User: How does this 70-residue minibinder sit on its target, the bacterial large ribosomal subunit protein uL24?

Starting binder: QRRYSREAFMRAVREVVARYGGEEKARAAMEYLASYEIYDAITLRFALRRMFRSPELRRRAFEEAMRRLQ

Target: MNVKKNDEVMVIAGKDRSTRGRPRRGRVLEVRADSDRIIVDGINTMRRAVRQTQRIRQAGIVESPGPIHVSNVMLVCPNCDAPTRVGHRVRSNGRKVRVCKKCGKDVDE

Modelled complex:
Amino acid sequence: MNVKKNDEVMVIAGKDRSTRGRPRRGRVLEVRADSDRIIVDGINTMRRAVRQTQRIRQAGIVESPGPIHVSNVMLVCPNCDAPTRVGHRVRSNGRKVRVCKKCGKDVDE
Amino acid sequence: QRRYSREAFMRAVREVVARYGGEEKARAAMEYLASYEIYDAITLRFALRRMFRSPELRRRAFEEAMRRLQ
């Protein structure tokens, strides 16, 4: 999976797909690698009824982003600010880092 | 990561972006942030890298915004 927590991504498919004049971008809050799903702030907002516990919380509606499949997004490069595919290279210390295929700069620090 | 209230975060971003990039960029930053719900240093970096291309301006704006949020 080429998407990590705290990446910015653009939604390119599905019900939250970006369209001309309305890009859908957000911060990755959580990566669920075992199901190829991610949680993206502000994307796929789901409303859930929350039942009152006996003591404290009032029952009500909570909104939170629901999972979307990683194939529905592209990474937004922090250097060129464009949705991009990524490659990889190995640094001299052996660390593998992601590389933006549009501008050629490292995505990872 | 320390989270800030929406009001304080948006005010700091608006003022700093206006200072370094002008009122039009400040409005663009507010529109960009409209869908974000978590306001911390990471979200601040997203807004500033979108508003400014210069790494130096991004760094200066980030430092100024963080100072306003303390």

Reply: It lays a loop and its third helix across the target's strands and neighbouring loops. Binder Asp40, Ile42, Thr43 and Phe46 surround target Arg27, while binder Tyr32 and Tyr36 hydrogen-bond to target Glu8. The loop's backbone holds target Asp41, and binder Arg50 pairs with target Asp81. All structures here are computed rather than measured, so every effect on binding is a prediction.

User: What does Tyr36Lys do in the binder's loop?

Reply: Predicted affinity is about the same. Tyrosine's contacts with target Glu8 and Gly26 give way to salt bridges with Glu8 and Asp81, perhaps offset by repulsion from target Arg25 and hydrogen bonds lost elsewhere. The starting design remains the parent, the best so far.

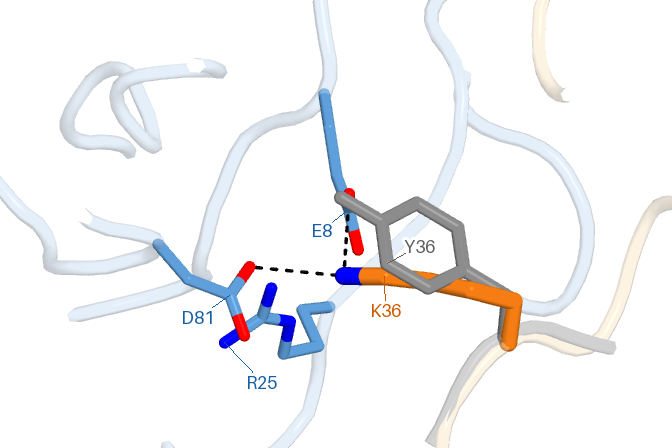
Tyr36Lys, with the old side chain gray, the new one orange, and target Glu8, Arg25 and Asp81 blue. The close-ups each come from a single predicted structure, whose polar contacts are dashed; a bond that most other predictions lack is treated as absent in the text.

User: And Arg50Gly, in the third helix?

Reply: Computed binding goes down. Arginine pairs with target Asp81 and rests against target Arg25, despite their like charges. Losing that support may matter, but the variant has no reliable placement to inspect.

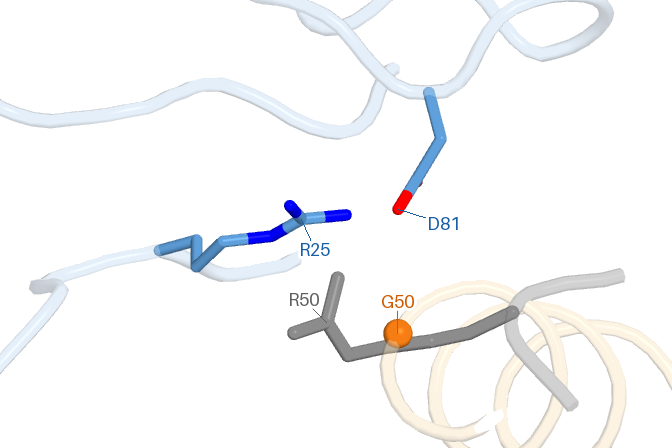
Arg50Gly beside target Arg25 and Asp81.

User: What about Phe46Tyr, in the same helix?

Reply: This variant is predicted to bind more weakly. Phenylalanine lies against target Asp7, Glu8 and Arg27. An added hydroxyl might fit poorly there, though tyrosine's position is uncertain.

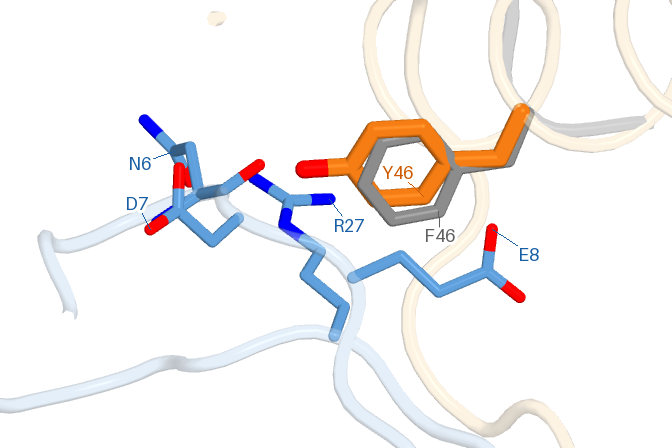
Phe46Tyr near target Asp7, Glu8 and Arg27.

User: How does Ile38Leu fare?

Reply: Computed binding is essentially unchanged, and the parent stays. This loop side chain shifts from target Leu29 to Arg27, while its backbone still bonds to target Asp41, suggesting an even trade.

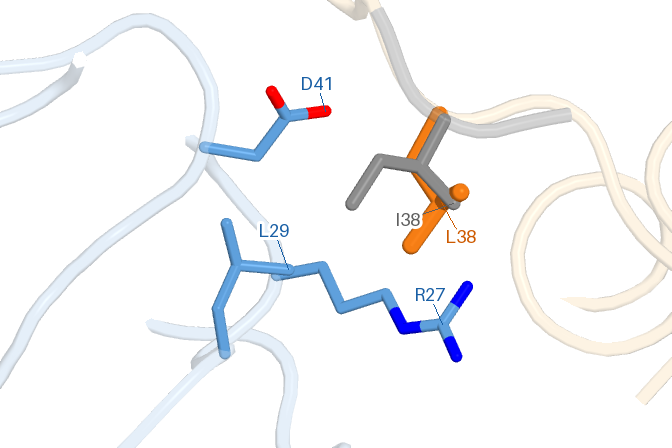
Ile38Leu with target Arg27, Leu29 and Asp41.

User: Suppose one step combines Ser35Asn and Tyr36Lys?

Reply: Predicted affinity is higher, and both replacements enter the parent. The contacts do not explain it: serine only grazed the target, both new residues merely brush target Asp41, and tyrosine's bond to target Glu8 is gone. Since Tyr36Lys alone was neutral, Asn35 appears to help, at least alongside lysine.

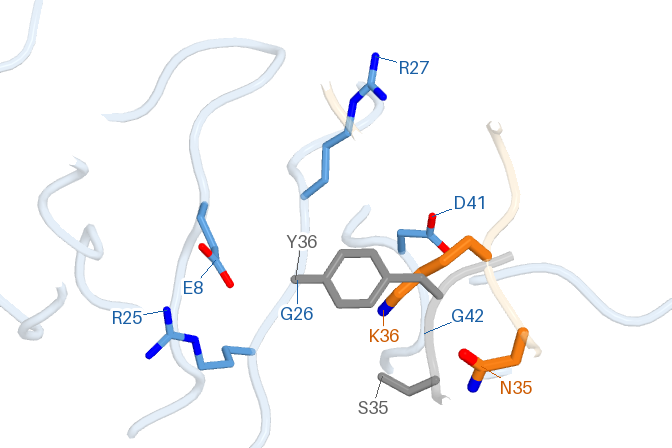
Ser35Asn and Tyr36Lys near target Glu8, Gly26, Asp41 and Gly42.

User: What happens with Asp40Ala plus Phe46Leu?

Reply: The modelled interface deteriorates sharply. Alanine cannot make the loop aspartate's salt bridge to target Arg27, and leucine replaces the ring lying on target Glu8 and Arg27. No dependable arrangement emerges, and this step cannot separate the two effects.

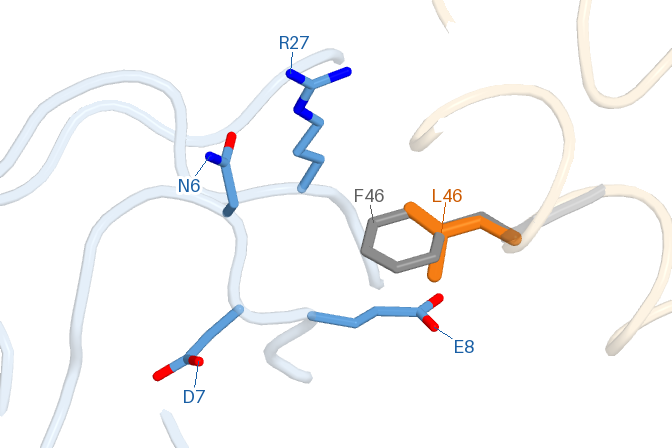
Phe46Leu, from the paired replacement, near target Glu8 and Arg27.

User: And Phe46Leu by itself?

Reply: Predicted affinity holds roughly level, so the parent keeps Phe46. Leucine loses touch with target Glu8 but still meets Arg27, while binder Tyr32 regains Glu8. This points to Asp40's lost salt bridge as the likely problem in the pair.

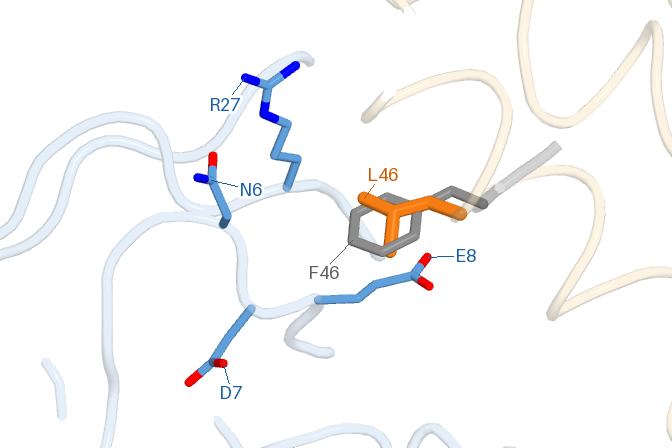
Phe46Leu alone, beside target Glu8 and Arg27.

User: What does Ile42Asp do in the third helix?

Reply: Computed binding goes down steeply. Isoleucine nestles against target Asn6 and Arg27. Aspartate could in principle pair with arginine, yet the variant cannot be placed reliably, suggesting that nonpolar packing matters more here.

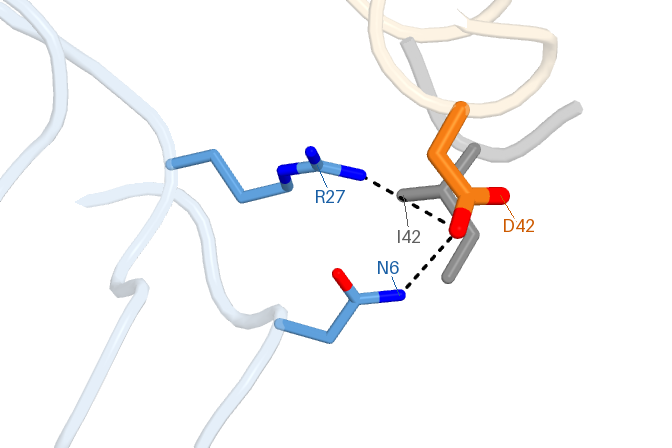
Ile42Asp facing target Asn6 and Arg27.

User: And Ile42Met?

Reply: Predicted affinity is lower, again with an uncertain binding arrangement. Methionine is nonpolar but longer and more flexible, so isoleucine's compact, branched shape may fit target Asn6 and Arg27 better.

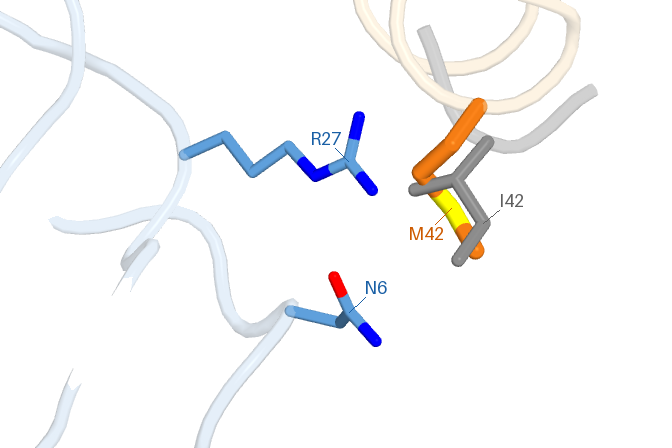
Ile42Met facing target Asn6 and Arg27.

User: What does Arg50Gly do on the current parent?

Reply: It is predicted to bind far more tightly and becomes the parent. Here arginine paired with target Glu8 instead of Asp81, still close to the positive target Arg25. Glycine only skims Asp81, while binder Tyr32 engages Glu8 and Arg25, and binder Asn35 bonds to target Gly42's backbone.

Removing bulk and charge may let those neighbours settle. The same replacement hurt the starting design, so its effect apparently depends on binder positions 35 and 36.

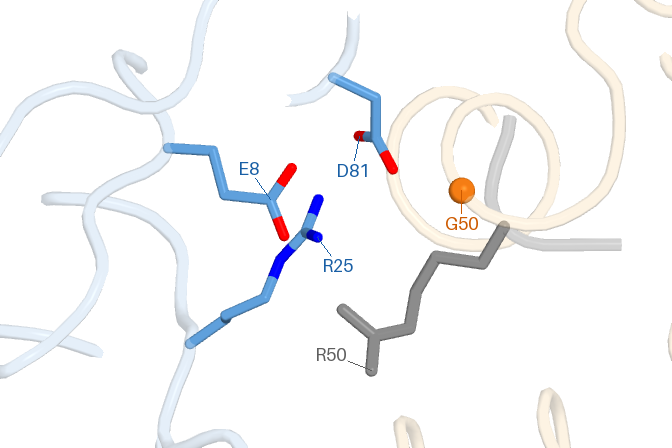
Arg50Gly among target Glu8, Arg25 and Asp81.

User: How about Glu37Thr, in the loop?

Reply: The modelled interface improves, and Thr37 is carried forward. Glutamate put a negative charge beside target Asp41. Threonine keeps the backbone hydrogen bond to it and adds one from its side chain, plausibly turning repulsion into attraction.

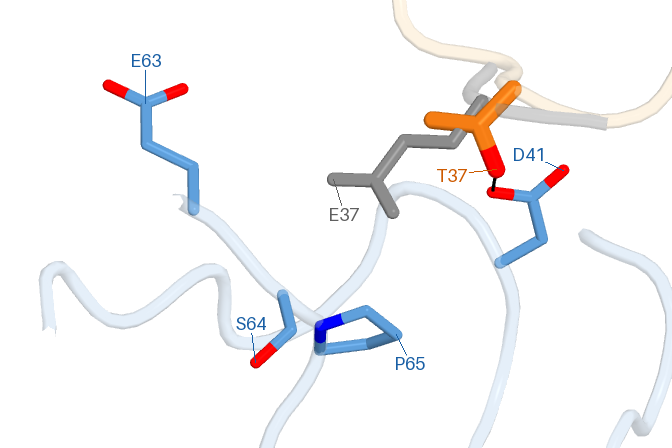
Glu37Thr with target Asp41, Glu63, Ser64 and Pro65.

User: What follows from Arg58His, in the fourth helix?

Reply: Computed binding goes down. Arginine hydrogen-bonds to the backbone of target Pro78 and Asn79. Histidine makes no lasting contact, probably because it is too short.

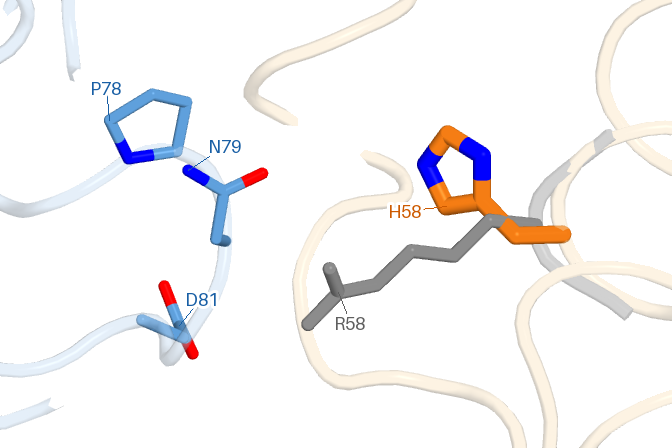
Arg58His near target Pro78, Asn79 and Asp81.

User: And Ile42His?

Reply: Predicted affinity is much lower. Histidine retains isoleucine's contact with target Arg27 and adds a bond to target Asn6's backbone. However, binder Phe46 leaves target Asp7 and Arg27, and binder Arg49 loses its salt bridge to target Glu8. The disturbance seems to outweigh the new bond.

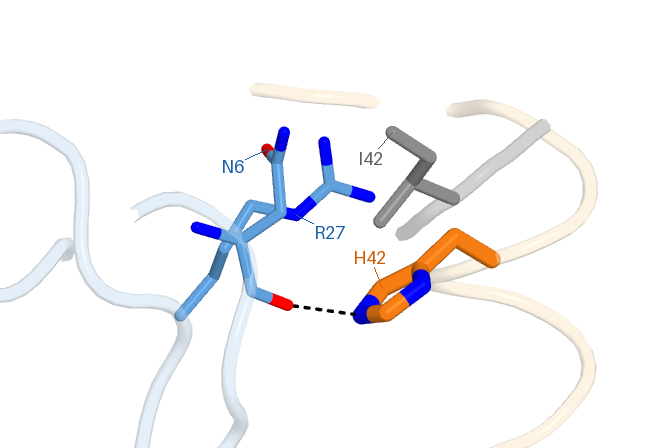
Ile42His beside target Asn6 and Arg27.

User: What does Arg49Tyr do in the third helix?

Reply: The modelled interface deteriorates. Arginine forms salt bridges with target Glu8 and Asp81 and leans on target Pro78. Tyrosine only rests against Asp81, suggesting that this acidic patch favors a positive charge.

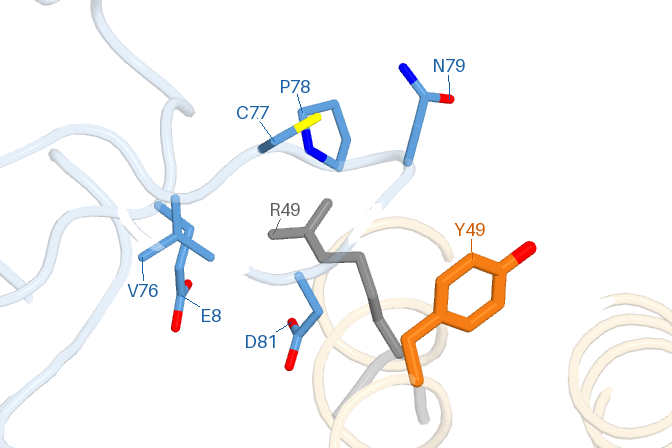
Arg49Tyr among target Glu8, Pro78 and Asp81.

User: How does Lys36Met fare?

Reply: It is predicted to bind more weakly. Lysine bonds to target Arg25's backbone and touches target Asp41. Methionine lies against target Asp41 and Gly42, but its side chain cannot donate a hydrogen bond. Binder Asn35 also loses its bond to Gly42, which may contribute.

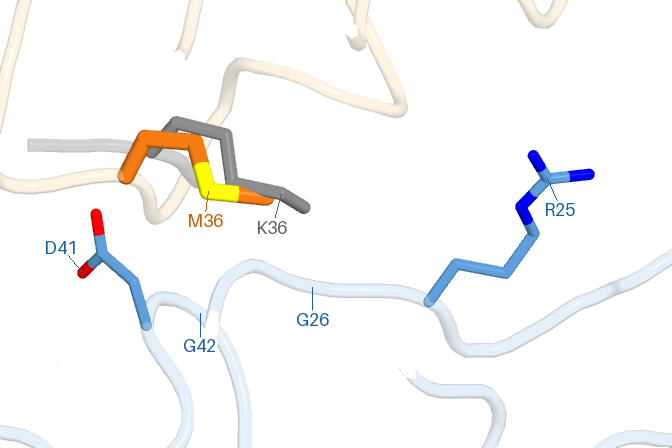
Lys36Met with target Arg25, Asp41 and Gly42.

User: What about Asn35Ser together with Gly50Arg?

Reply: Computed binding goes far down. Serine loses asparagine's bond to target Gly42, arginine returns beside the like-charged target Arg25, and binder Arg49 no longer pairs with target Glu8. Either replacement, or both, could be responsible.

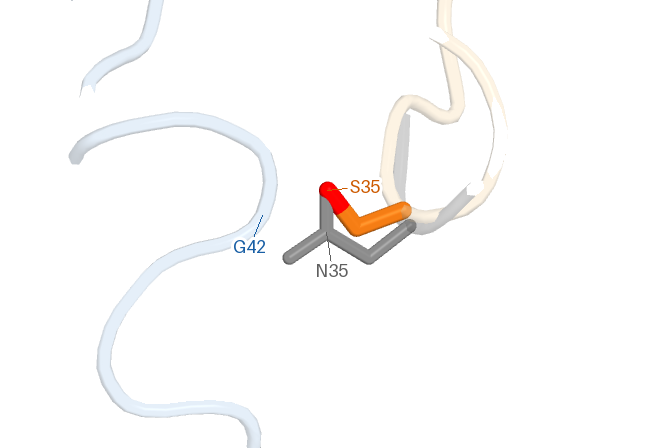
Asn35Ser beside target Gly42.

User: Which design comes out best, and what does this target want?

Reply: The best carries Ser35Asn, Tyr36Lys, Glu37Thr and Arg50Gly. It is predicted to bind far more tightly than the start, with a confidently modelled interface.

Final binder: QRRYSREAFMRAVREVVARYGGEEKARAAMEYLANKTIYDAITLRFALRGMFRSPELRRRAFEEAMRRLQ

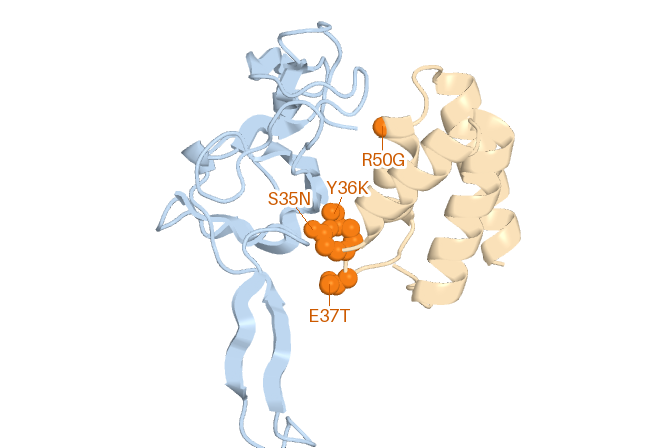
The final complex, with the target pale blue, the binder pale orange and the changed side chains as orange spheres.

The predictions favor surrounding target Arg27 with the binder's acidic Asp40, branched nonpolar Ile42, hydrogen-bonding Thr43 and a hydrophobic residue at 46, either phenylalanine or leucine. In the binder's loop they favor hydrogen-bond donors: Asn35 and Lys36 for the target's backbone, and Thr37 for target Asp41. Binder Tyr32 bonds to target Glu8, though neither it nor Thr43 is tested by replacement.

Long, positive side chains suit binder position 49, between target Glu8 and Asp81, and position 58, reaching target Pro78 and Asn79. Glycine is favored at binder position 50 once Asn35 and Lys36 are present.

The predictions argue against an acid at binder position 37, polar or flexible substitutes at 42, tyrosine at 46, and probably the loss of Asp40.